Student: The target is the YchJ-like middle NTF2-like domain-containing protein from Microbulbifer: MSQLCHCCSGKPFAHCCGLYLSGQAYPNTAEALMRSRFSAYVTGNLPYLRKSWHPDTCPDLSADDLNTDWCRLEVVKSKQGLKKSVVEFTAWFRNGDGSGESALHEISLFKLYKKRWVYVEPLSDWP

The starting nanobody, numbered sequentially along its chain, is: EVQLVESGGGLVKPGGSLRLSCAASGFTFAPNYMAWFRQAPGKEREFVSAISWGRVTKYADSVKGRFTISRDNAKNSLYLQMNSLRAEDTAVYYCAALLLGADGLSFDYWGQGTLVTVSS

Predicted complex (target, then binder):
């Protein structure tokens, strides 16, 4: 039985984010990139997260940045532009104390950088 | 049990510096937005600075160029480096954590505060 993709697309992993995480292909839309980045967080793929992050905004990532137990993703909306794209999503993680799940909701900016879509920063209204 | 514990406050002369720390426990730190607020005596609590899970930062106009927010996800800690302190920076400083939701911004967890006094 093929494993379903971590990004909750309903597709087999090998035919979804697995293509991107393995390096067989690179996402050609911001939504596909965002889904692949979620799968990279789930699988602890630091090199993929660095590669898919705009260099001006990429933090100094470490394994401790991937300790969140992400378990579910819903893409609410995406707006794909020529050089700039926006993806709105909700991502759930399991609480470490067994109290169920909590959700992060974000509207995220993606840009075309050297012919690759990369994550830039959240656009969600926050103080 | 969720805890946010601030430290590093104290008495300092105008022009001086302090570094505030906030130690977090009892919740998943990394996906939370973190922030500093302050409240001077007789005034409403006001925003000072915030930092996203991806370390994008924001500052109130009154502190830009003087204060620097940072976070260390390995230590579940938030920091505020305060330079060029002024009398109007005197306040109780609060650490706050928010898991950003679709309904907008309210901070879910708050610390007890640490007092900063800037006086000659």
């Amino acid at each position: 039985m093929s494993q379903l993709c971590h990004c909750c697309s309903g597709k087999p992993f090998a035919h979804c984010c697995g293509l991107y995480l393995s390096g067989q292909a690179y996402p050609n839309t911001a939504e596909a990139l965002m889904r692949s980045r979620f799968s990279a967080y789930v699988t602890g793929n630091l090199p993929y997260l660095r590669k898919s992050w705009h260099p001006d905004t990429c933090p100094d990532l470490s394994a401790d940045d991937l300790n969140t137990d992400w378990c579910r993703l819903e893409v609410v909306k995406s707006k794909q532009g020529l050089k700039k794209s926006v993806v709105e999503f909700t991502a759930w993680f399991r609480n470490g104390d067994g109290s169920g799940e909590s959700a992060l909701h974000e509207i995220s900016l993606f840009k075309l950088y050297k012919k690759r879509w990369v994550y830039v920063e959240p656009l969600s209204d926050w103080p | 049990e969720v805890q946010l514990v601030e430290s590093g406050g104290g008495l300092v002369k105008p022009g001086g510096s302090l570094r505030l720390s906030c130690a977090a426990s009892g919740f998943t730190f990394a996906p939370n937005y973190m922030a500093w607020f302050r409240q001077a005596p007789g005034k409403e609590r006001e925003f000072v600075s915030a930092i996203s899970w991806g370390r994008v930062t924001k500052y109130a106009d009154s502190v830009k160029g003087r204060f620097t927010i940072s976070r260390d996800n390995a230590k579940n800690s938030l920091y505020l480096q305060m330079n060029s302190l002024r009398a109007e920076d005197t306040a109780v400083y609060y650490c706050a954590a928010l898991l950003l939701g679709a309904d907008g911004l309210s901070f879910d967890y708050w610390g007890q505060g640490t007092l900063v006094t800037v006086s000659s």

Tutor: All structures and mutation effects here come from computational prediction, not measurement.

Student: What does L100->Y + L105->I do to the binder?

Tutor: It ranks far better and becomes the incumbent. In CDR3, L100 makes a backbone hydrogen bond with target H105 and touches target S124, whereas Y100 lies against target A103 and H105. I105 gives up leucine's contact with target D125. The aromatic packing may help, but the two mutations are not separated here.

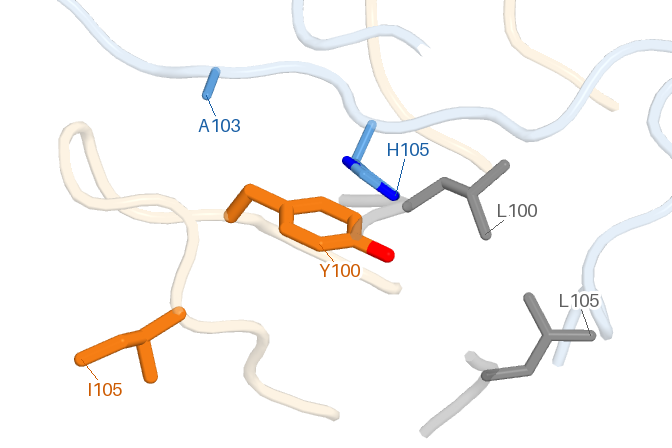
L100->Y + L105->I, with the old binder laid onto the new pose, old side chains gray, new ones orange, and target A103 and H105 blue. The close-ups each come from a single predicted structure, whose polar contacts are dashed; the text counts only contacts that most of the models share.

Student: What about A50->W + R55->H?

Tutor: This design ranks far worse than the incumbent. In CDR2, position 50 trades target W126 for P122, and binder Y33 also loses W126. H55 hydrogen-bonds to target D65 where arginine forms a salt bridge. Crowding, the lost charge or both could be responsible.

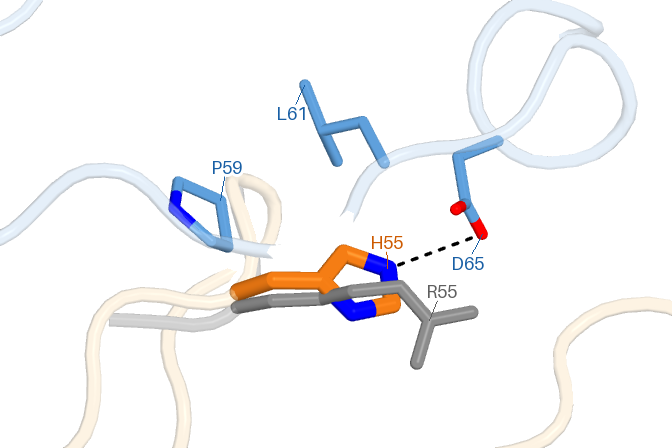
R55->H beside target P59, L61 and D65.

Student: And W53->L?

Tutor: A far weaker binder is expected. The binder's W53, in CDR2, rests against target Y41, W70 and L104 and hydrogen-bonds to E106. Leucine has neither the broad ring nor its NH, which may explain why the variant cannot be placed reliably.

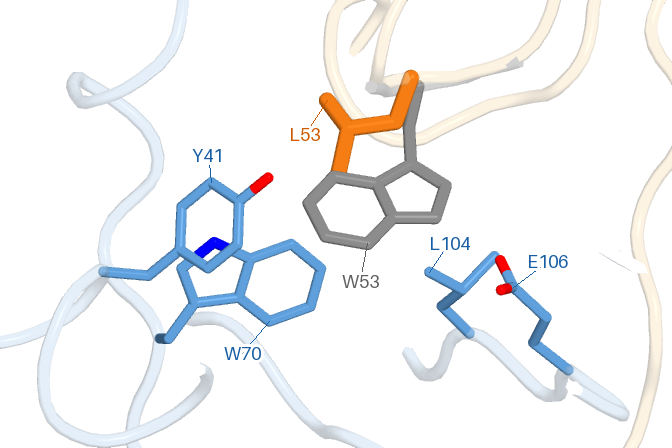
W53->L with target Y41, W70, L104 and E106.

Student: How does Y33->A + A50->R + W53->Y fare?

Tutor: It ranks far worse, with no dependable pose. Y33, in CDR1, contacts target L104, P122 and W126 and hydrogen-bonds to E106. Alanine removes that ring and hydroxyl, but two CDR2 contact residues change as well, so the cause is unresolved.

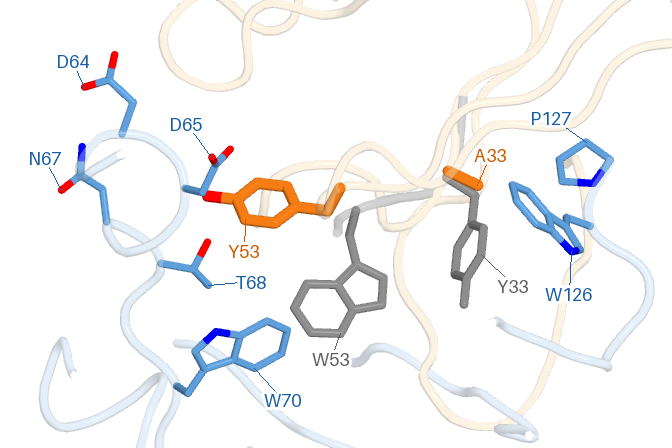
W53->Y + Y33->A laid onto the earlier pose, near target D65, W70 and W126.

Student: What happens with G101->P?

Tutor: The design ranks worse. Both glycine and proline only graze target A103, so their contacts explain little. Proline may restrict the CDR3 backbone unfavorably.

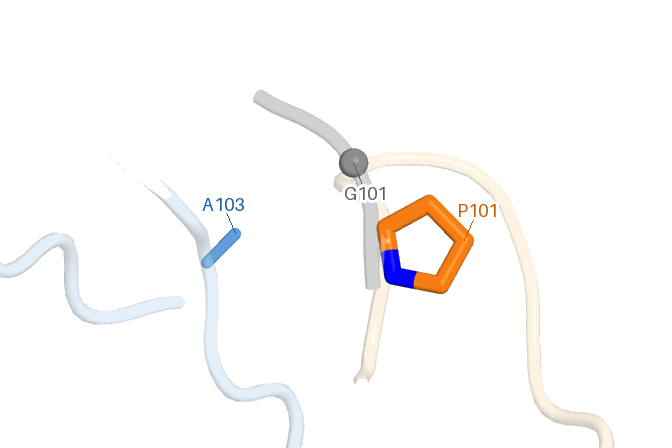
G101->P beside target A103.

Student: And R55->Y + K58->W + L98->Y?

Tutor: That ranks far worse. In the incumbent, R55 pairs with target D65, K58 leans on target W126, and L98 meets target P127. The aromatics remove charges and add bulk, but the pose is too uncertain to show their contacts.

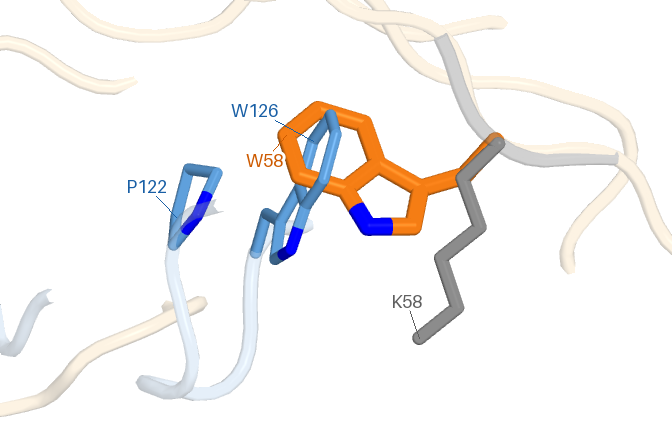
K58->W laid onto the earlier pose, with target P122 and W126.

Student: What comes of Y33->L + I51->M + Y100->R?

Tutor: It is expected to be a far weaker binder. L33 keeps only target W126, losing the hydrogen bond to E106, while position 51 remains peripheral. R100 gains a salt bridge to target D125 and a hydrogen bond to H105, apparently too little to compensate.

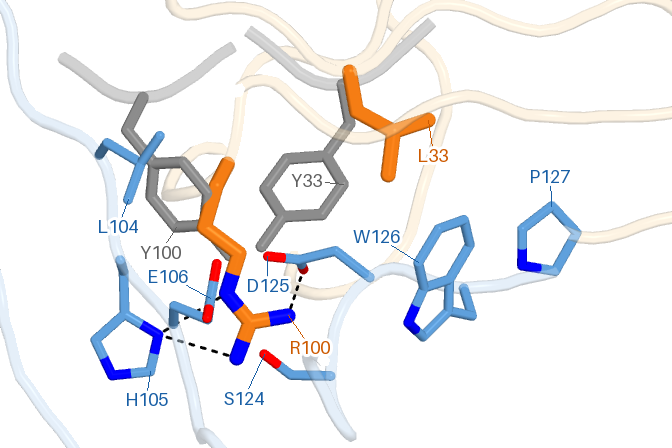
Y33->L + Y100->R with target H105, E106, D125 and W126.

Student: How about G54->R + R55->N + V56->I?

Tutor: This CDR2 variant ranks far worse, and its placement is unreliable. N55 cannot keep the salt bridge to target D65. Arginine adds bulk and positive charge where glycine skims the target, and isoleucine enlarges a residue already against target E121 and P122. Any of these could hurt.

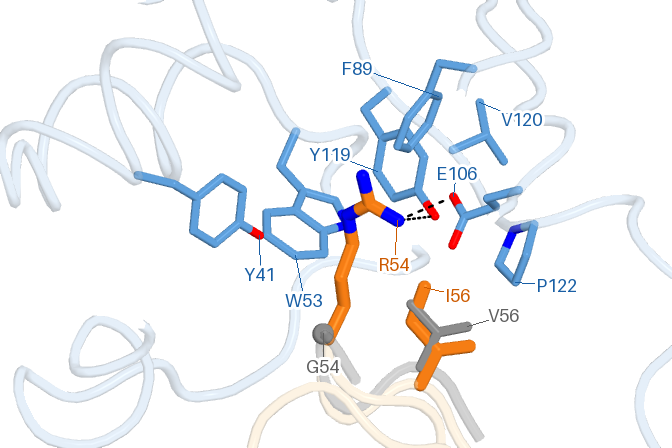
V56->I + G54->R near target Y41, E106, Y119 and P122.

Student: And S52->M + R55->W?

Tutor: The pair ranks far worse, without a trustworthy pose. Methionine may not fit where the small S52 meets target W126, and tryptophan cannot balance the charge of target D65.

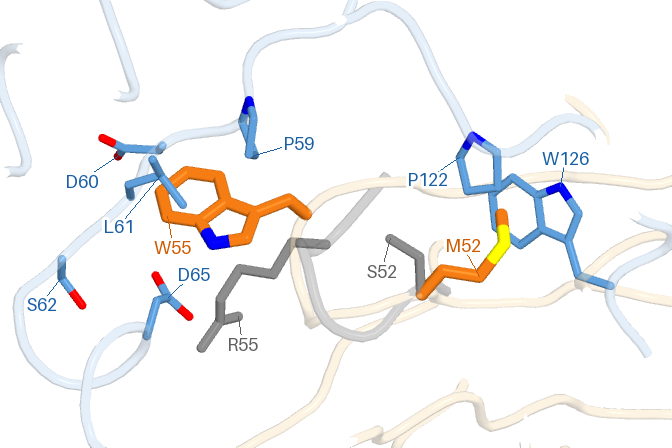
R55->W + S52->M laid onto the earlier pose, with target P59, D65 and W126.

Student: What does Y100->N do?

Tutor: A weaker binder is expected. Asparagine only brushes target A103, L104 and H105, whereas tyrosine sits firmly against A103 and H105. That suggests the ring's packing is useful here.

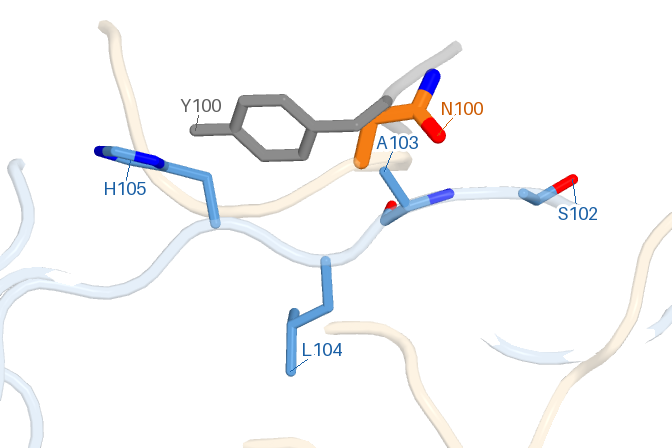
Y100->N beside target A103, L104 and H105.

Student: And L98->K?

Tutor: It ranks better and is carried forward. This CDR3 side chain moves from target P127 to W126, while binder S52 and K58 lose their contacts with W126. Lysine's long, positively tipped chain can suit an aromatic ring, a plausible reason for the gain.

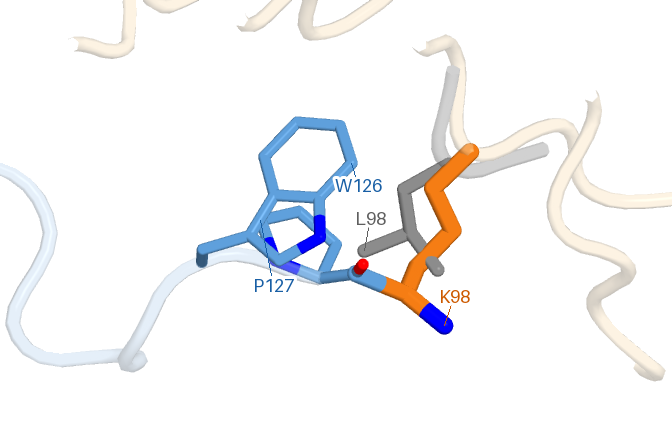
L98->K with target W126 and P127.

Student: How does Y100->T + G101->V + A102->T compare?

Tutor: It ranks worse than the new incumbent. T100 retains the incumbent's backbone hydrogen bond to target A103 but loses H105. Binder position 102 loses its backbone hydrogen bond to target W92, and position 101 stays marginal. Either loss might matter.

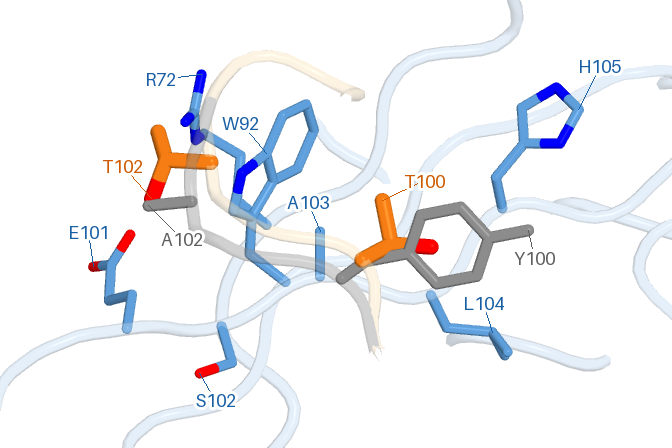
Y100->T + A102->T with target W92, E101, A103 and H105.

Student: What about K98->T + Y100->L + A102->T?

Tutor: This design ranks worse, and the binder shifts on the target. T98 has no stable partner, L100 keeps target H105 alone, and the hydrogen bonds to target A103 and W92 disappear. CDR3 seems less well anchored.

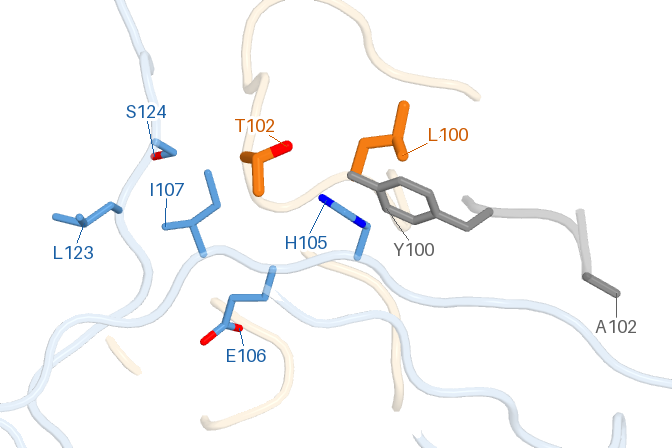
A102->T + Y100->L, with the old binder laid onto the new pose, near target H105, L123 and S124.

Student: And G54->E + Y100->T + D108->L?

Tutor: It is expected to be a stronger binder and becomes the incumbent. Where glycine makes little contact, E54 forms a salt bridge with target R37 and hydrogen bonds with Y41 and Y119, despite the nearby negative charge of target E106. L108 reaches target P127, where aspartate has no lasting contact, and T100 again loses target H105. The new contacts plausibly outweigh that loss, though no single mutation can be credited.

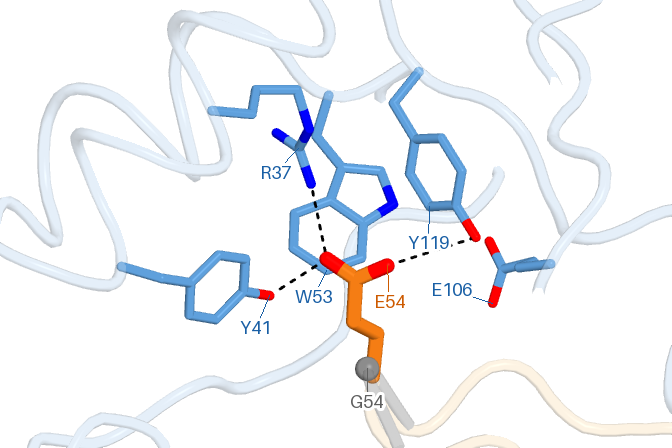
G54->E among target R37, Y41, W53, E106 and Y119.

Student: What happens with S52->W?

Tutor: It ranks far worse, and no convincing complex emerges. Serine sits against target W126 in the incumbent, probably leaving too little room for tryptophan.

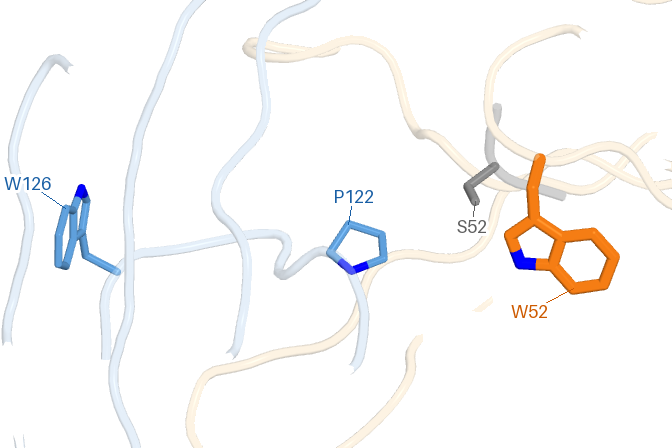
S52->W beside target P122 and W126.

Student: And G101->V on its own?

Tutor: The ranking is about the same, so the incumbent stays. Valine, like glycine, only skims target S102 and A103, and seems better tolerated than proline.

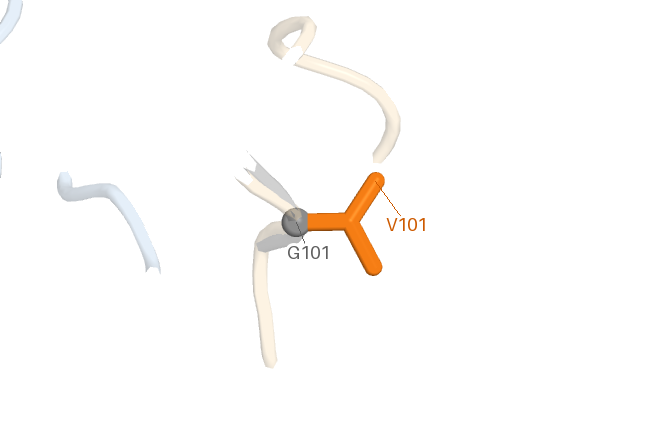
G101->V, with no target residue close enough to be drawn.

Student: How about P31->N + S52->Y + K58->R?

Tutor: A far weaker binder is predicted, with an uncertain pose. P31, in CDR1, nestles against target T68, W70 and F93, a largely aromatic patch that may suit asparagine poorly. Binder S52 and K58 both touch target W126 and both grow. Crowding at 52 would fit the other variants there, but is not isolated.

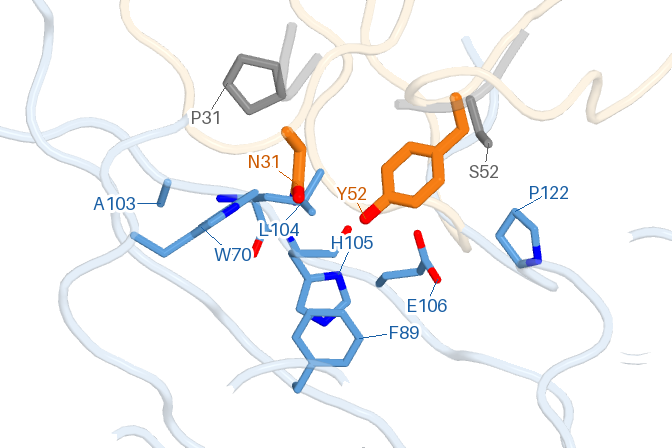
P31->N + S52->Y laid onto the earlier pose, near target W70, L104, E106 and P122.

Student: What does W53->Y do alone?

Tutor: It ranks far worse and cannot be positioned with confidence. As leucine also fares poorly, neither a hydrophobic nor an aromatic side chain seems sufficient. Tryptophan's shape probably lets it span target Y41, W70 and L104 while bonding to E106.

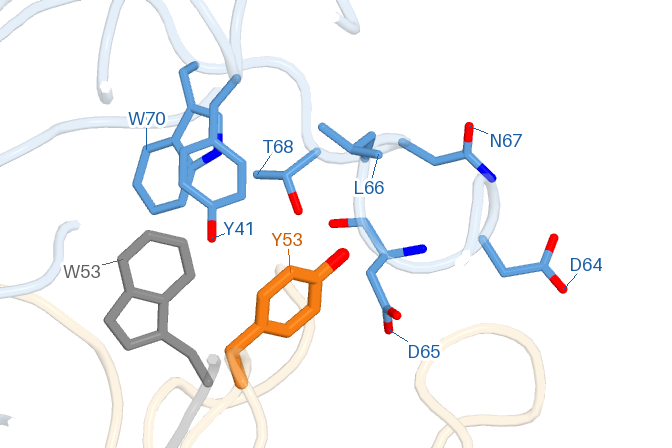
W53->Y laid onto the earlier pose, near target Y41, D65 and W70.

Student: Which design ranks best overall?

Tutor: The one carrying G54->E + L98->K + L100->T + L105->I + D108->L relative to the start. It ranks far better than the starting design, and its interface is confidently predicted: EVQLVESGGGLVKPGGSLRLSCAASGFTFAPNYMAWFRQAPGKEREFVSAISWERVTKYADSVKGRFTISRDNAKNSLYLQMNSLRAEDTAVYYCAAKLTGADGISFLYWGQGTLVTVSS

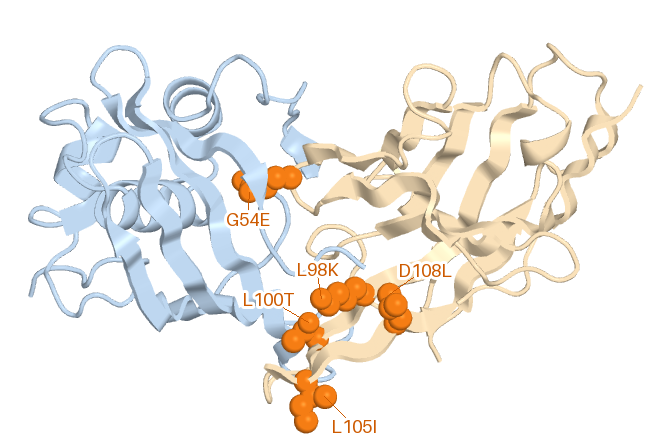
The whole final complex, with the target pale blue, the binder pale orange, and side chains that differ from the start as orange spheres.

Student: So what does this target want from a binder?

Tutor: The predictions favor a core of binder Y33 and W53, both packing against target L104 and hydrogen-bonding to target E106, with the binder's compact P31 against target W70 and F93. Around it they favor complementary charges: binder E54 with target R37, binder R55 with target D65, and binder K98, which pairs with target D125 in the best design. In CDR3, backbone hydrogen bonds tie positions 100 and 102 to target A103 and W92, and the nonpolar L108 meets target P127. Tyrosine and threonine both appear at 100 in improved designs.

The predictions disfavor replacing binder W53, enlarging S52, proline at 101 and asparagine at 100. Designs that replace Y33 or R55, or enlarge A50, also rank far worse, though those mutations always come with others.